# Swapping residues in an antibody Fv against ribosomal protein eL20

The target is large ribosomal subunit protein eL20 from Methanopyrus kandleri: MSEVKVFEVRGTFRMGDEPRQPFTRQVPATSEEEALEKVYSDLGSEHGVSRMEIQIEEIREIDPSKVEDPILRRLLGVEE

The starting Fv, with each chain numbered sequentially: VH: QVQLVESGGGVVQPGRSLRLSCAASGFTFSDYRMHWVRQAPGKGLEWVAVIYRGVDITYSVDSVKGRFTISRDNSKNTLFLQMNSLRAEDTAVYYCAKLESRDSSSYYFDVWGQGTTVTVSS VL: QSVLTQPPSVSAAPGQKVTISCSGSSSNIGSNAVSWYQQLPGTAPKLLIYDDNKRPSGIPDRFSGSKSGTSTTLGITGLQTGDEADYYCGTREGARFSVVFGGGTKLTVL

Every structure and effect described here comes from computer modelling of the interface, not from measurement.

## Trial 1: heavy-chain S105D

Checked in silico, heavy-chain S105D looks like a wash. The CDR-H3 serine has no lasting contact, and the aspartate lands near target E61, another negative charge. Elsewhere, new hydrogen bonds to target K5 and R60 may offset that repulsion. The starting design remains the current lead.

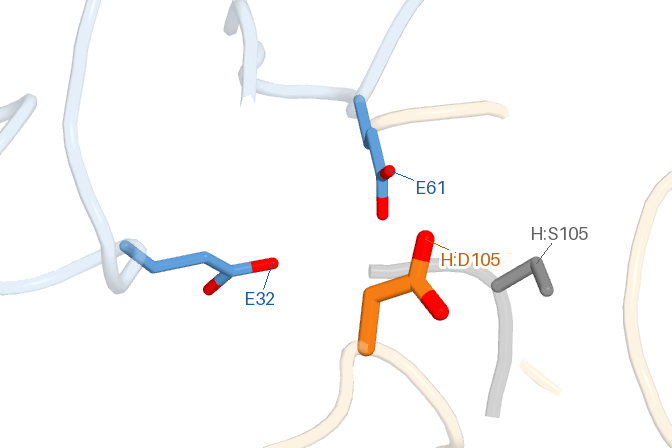
Heavy-chain S105D near target E32 and E61, with the old binder overlaid on the new pose, the old side chain gray, the new one orange and target residues blue. Dashes in these pictures mark polar contacts in a single prediction; some don't hold up in repeat predictions, and the text doesn't count them.

## Trial 2: heavy-chain Y52E

The predicted verdict on heavy-chain Y52E is greatly reduced binding. This CDR-H2 tyrosine hydrogen-bonds to target E32 and rests against E33 and L36 on the same helix. With glutamate, no reliable pose emerges, plausibly because it removes the ring and puts an acid beside two others.

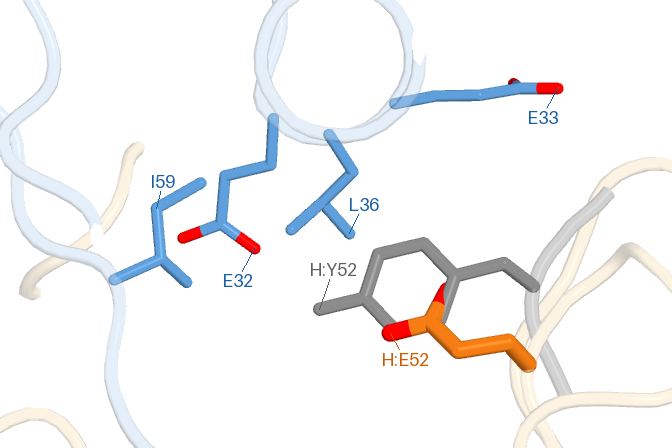
Heavy-chain Y52E with target E32, E33, L36 and I59.

## Trial 3: light-chain R92Y

Once light-chain R92Y is made, the binder is expected to grip far more loosely than the current lead. The CDR-L3 arginine hydrogen-bonds to the backbone of target I59. Tyrosine may be unable to reproduce that bond, although the variant's placement is too uncertain to tell.

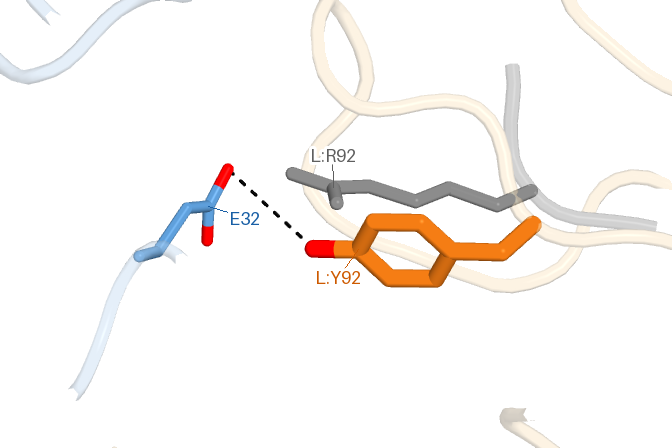
Light-chain R92Y with target E32, the old binder overlaid on the new pose.

## Trial 4: heavy-chain V55I and light-chain A95S/F97P

With heavy-chain V55I and light-chain A95S/F97P, modelled binding goes down. Heavy-chain position 55 stays out of steady contact, and light-chain S95 keeps alanine's contacts. Light-chain F97, however, lies against target L36, I56, E57 and I59, whereas proline only grazes E57. Lost hydrophobic packing is the likely cause, though no swap is isolated.

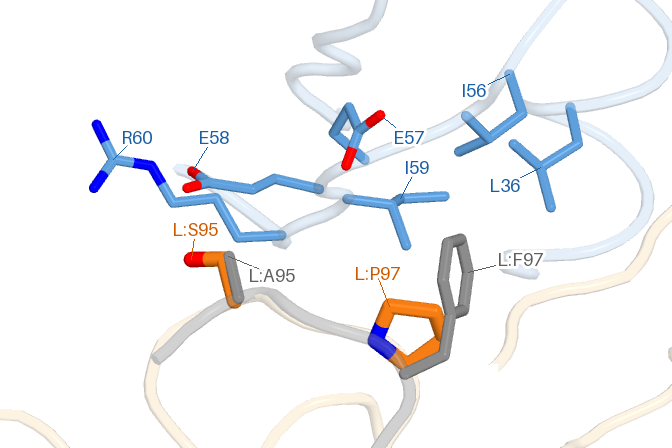
Light-chain A95S/F97P with target L36 and I56 through R60.

## Trial 5: heavy-chain V55I/S105D and light-chain A95S

With heavy-chain V55I/S105D and light-chain A95S, affinity is estimated to be lower than the current lead's. Heavy-chain I55 now reaches target E33 and E37, while target R60 gains a salt bridge from heavy-chain D105 and a hydrogen bond from light-chain S95.

Against that, the aspartate sits near target E61's charge, and heavy-chain R33 loses its packing on target E32 and its salt bridge to E33. Those costs may outweigh the gains. The starting design still leads.

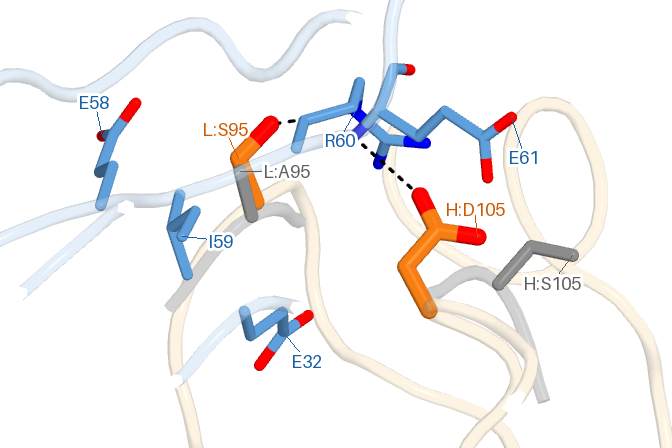
Light-chain A95S and heavy-chain S105D with target E32 and E58 through E61.

## Trial 6: heavy-chain I57M

In silico, heavy-chain I57M comes out about even. Isoleucine touches target L36 and E37; methionine keeps both and adds Y40. Extra reach from a flexible side chain apparently buys little, and the swap is not kept.

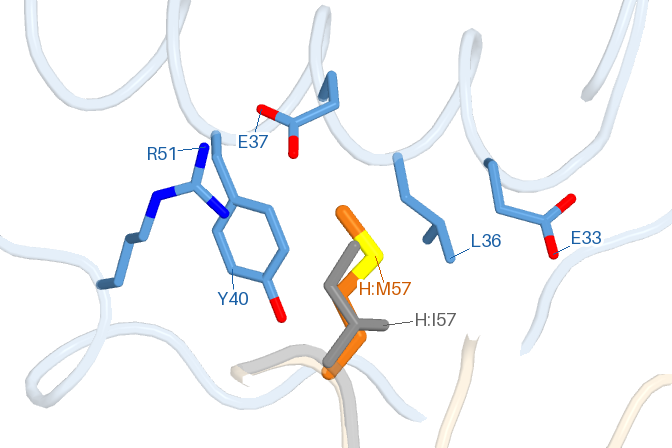
Heavy-chain I57M with target E33, L36, E37, Y40 and R51.

## Trial 7: heavy-chain I57F/S105D and light-chain A95S

The computed verdict on heavy-chain I57F/S105D with light-chain A95S is improved binding. Heavy-chain F57 keeps target L36 and trades E37 for Y40 and I56, a hydrophobic patch well suited to an aromatic ring. Light-chain S95 retains its backbone hydrogen bond with target I59 and adds a hydrogen bond to R60, while heavy-chain D105 only skims the surface.

This variant differs from trial 5 only in carrying heavy-chain I57F instead of V55I, which suggests the ring matters without isolating it. All three swaps enter the current lead.

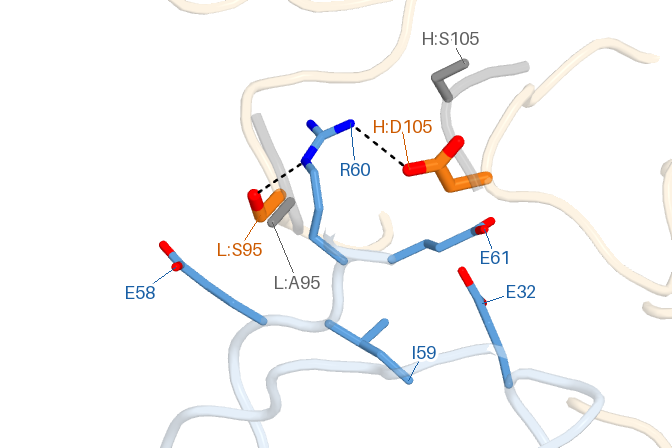
Light-chain A95S and heavy-chain S105D with target E32, E58, I59, R60 and E61.

## Trial 8: heavy-chain V55I/D105P and light-chain N28D

With heavy-chain V55I/D105P and light-chain N28D, predicted binding goes up. Heavy-chain V55 touches only target E33, while the larger isoleucine also covers L36 and E37. Heavy-chain P105 merely brushes target E32, and light-chain position 28 makes no steady contact either way.

Broader packing on the helix could explain the gain, despite lost hydrogen bonds to target R60. But heavy-chain V55I also appears in the losses of trials 4 and 5, so any benefit may depend on its company. This variant becomes the current lead.

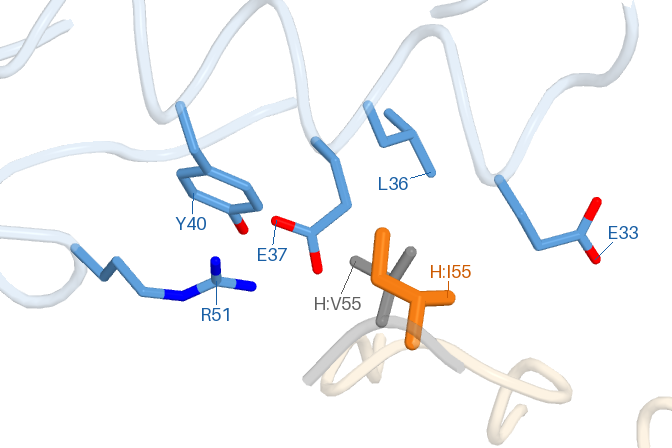
Heavy-chain V55I with target E33, L36, E37, Y40 and R51.

## Trial 9: heavy-chain P105D

The heavy-chain P105D variant's affinity is estimated to be higher than the current lead's. Where proline hardly meets the target, aspartate forms a salt bridge with target K5 and leans on E32, despite the nearby negative charges of E32 and E33.

As a lone swap it earns the credit, though the reason could be either the salt bridge or freeing the loop from proline's rigidity. It is carried forward.

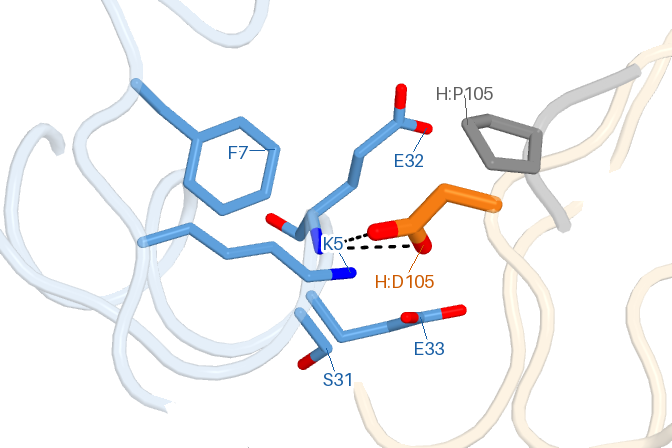
Heavy-chain P105D with target K5, F7, S31, E32 and E33.

## Trial 10: heavy-chain D105S and light-chain D28N/S31E

Checked computationally, heavy-chain D105S with light-chain D28N/S31E looks like a slight downgrade. Serine gives up the bridge to target K5, and light-chain position 28 remains uninvolved. New salt bridges, from light-chain E31 to target R60 and light-chain R92 to target E32, apparently do not quite compensate. The current lead stands.

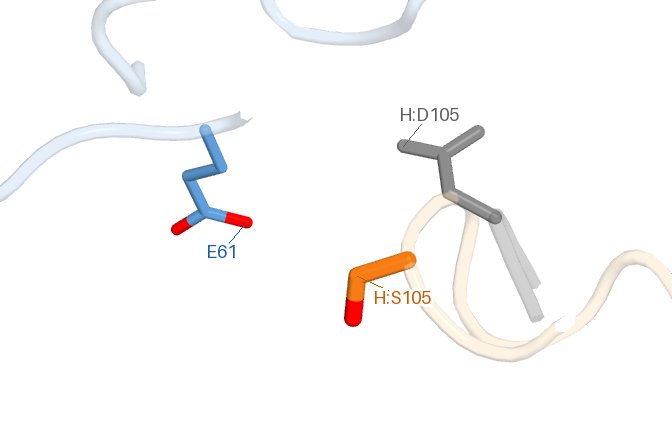
Heavy-chain D105S with target E61, the old binder overlaid on the new pose.

## Trial 11: heavy-chain D56I/Y59T and light-chain N32D

For heavy-chain D56I/Y59T with light-chain N32D, the modelled verdict is sharply reduced binding. Heavy-chain T59 loses tyrosine's hydrogen bond and packing with target E57, and light-chain D32 finds no partner. Heavy-chain position 56 goes from grazing target R51 to lying against E33 and E37.

The pose shifts, and heavy-chain R53 and I55 lose packing on the helix. The new isoleucine may displace its neighbors, but that cannot be separated from losing the tyrosine.

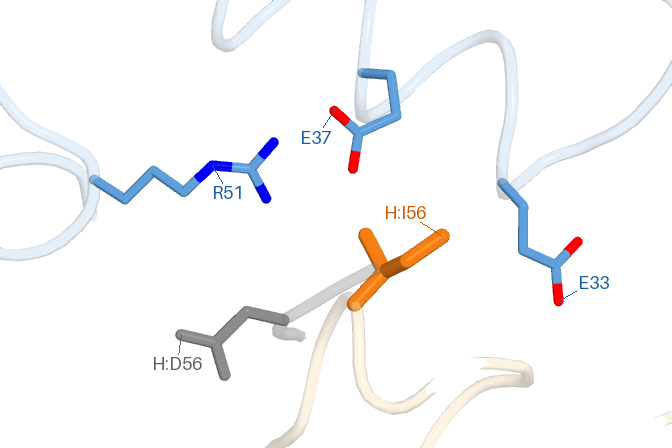
Heavy-chain D56I with target E33, E37 and R51.

## Trial 12: heavy-chain I55V/D105S and light-chain D52N

Once heavy-chain I55V/D105S and light-chain D52N are made, the binder is predicted to grip about as tightly as the current lead, which stays. Valine now reaches the same target residues as isoleucine, and light-chain position 52 has no steady contact.

The bridge to target K5 and some aromatic packing disappear, while light-chain R92 pairs with target E32. Neither heavy-chain I55 nor D105 seems indispensable.

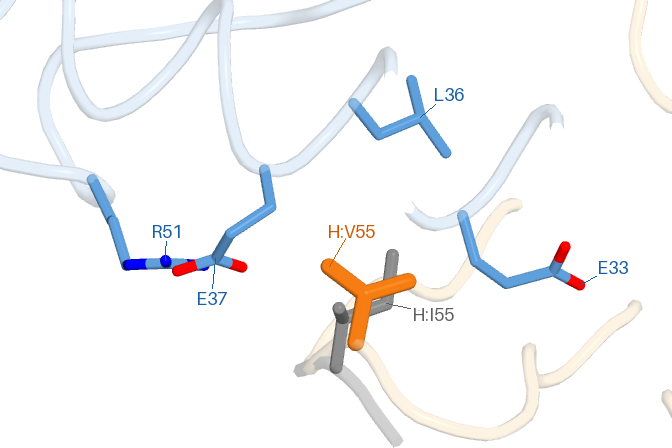
Heavy-chain I55V with target E33, L36, E37 and R51.

## Trial 13: light-chain F97H

With light-chain F97H, computed binding falls steeply. Phenylalanine spans target L36 and the strand from I56 to I59, while the histidine variant cannot be placed with confidence. A smaller, more polar ring is probably a poor match for those leucine and isoleucine side chains.

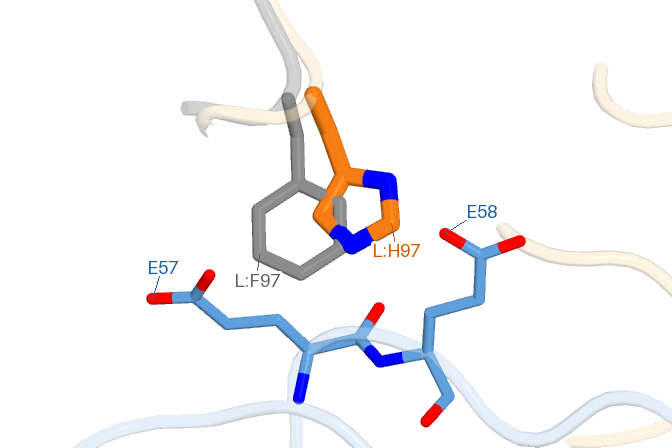
Light-chain F97H with target E57 and E58, the old binder overlaid on the new pose.

## Trial 14: heavy-chain R33Y/F57D and light-chain F97I

With heavy-chain R33Y/F57D and light-chain F97I, estimated affinity is far below the current lead's. The swaps remove the arginine that bridges to target E32 and E33, plus both phenylalanines covering L36 and I56. Any of these could hurt, and there is no trustworthy pose to help tell them apart.

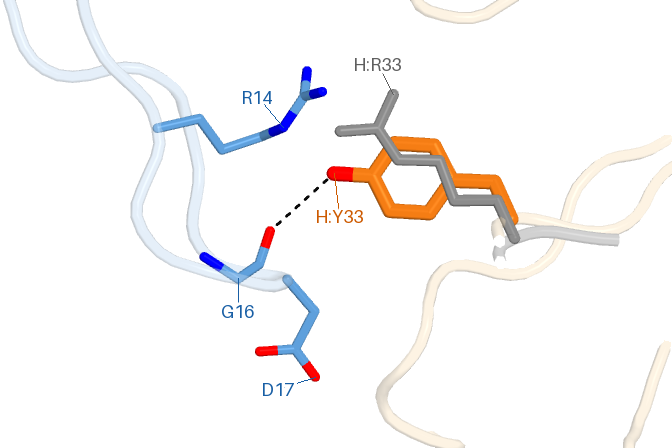
Heavy-chain R33Y with target R14, G16 and D17, the old binder overlaid on the new pose.

## The final design and what eL20 wants

The overall best comes from trial 9, carries heavy-chain V55I/I57F/S105D and light-chain N28D/A95S, and is predicted to bind far better than the start: VH: QVQLVESGGGVVQPGRSLRLSCAASGFTFSDYRMHWVRQAPGKGLEWVAVIYRGIDFTYSVDSVKGRFTISRDNSKNTLFLQMNSLRAEDTAVYYCAKLESRDSDSYYFDVWGQGTTVTVSS VL: QSVLTQPPSVSAAPGQKVTISCSGSSSDIGSNAVSWYQQLPGTAPKLLIYDDNKRPSGIPDRFSGSKSGTSTTLGITGLQTGDEADYYCGTREGSRFSVVFGGGTKLTVL

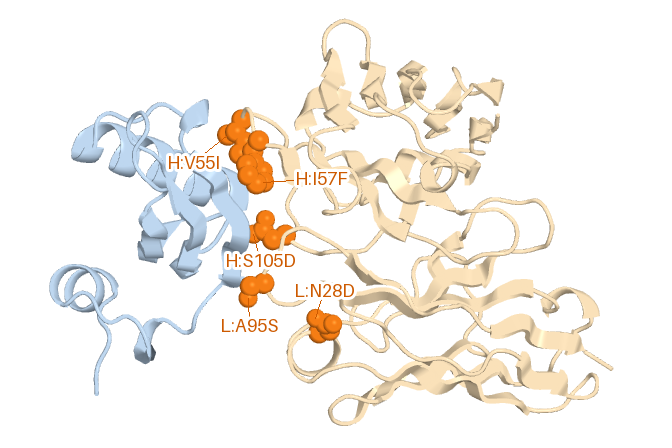
The final complex, with the target pale blue, the binder pale orange and side chains that differ from the start as orange spheres.

The predictions favor phenylalanines at heavy-chain 57 and light-chain 97 over target L36 and I56, with isoleucine or valine alongside at heavy-chain 55. For acidic target E32 and E33, they favor positive charges and hydrogen-bonding rings: heavy-chain R33, R53, Y52 and Y107.

Along the strand, the favored design has light-chain R92 and a small residue at light-chain 95 bonding to target I59's backbone, with heavy-chain Y59 engaging target E57. At heavy-chain 105, aspartate beats proline, but its edge over serine is uncertain.

The predictions argue against glutamate at heavy-chain 52, tyrosine at light-chain 92 and histidine at light-chain 97. Preserving the aromatic packing appears more dependable than adding salt bridges around it.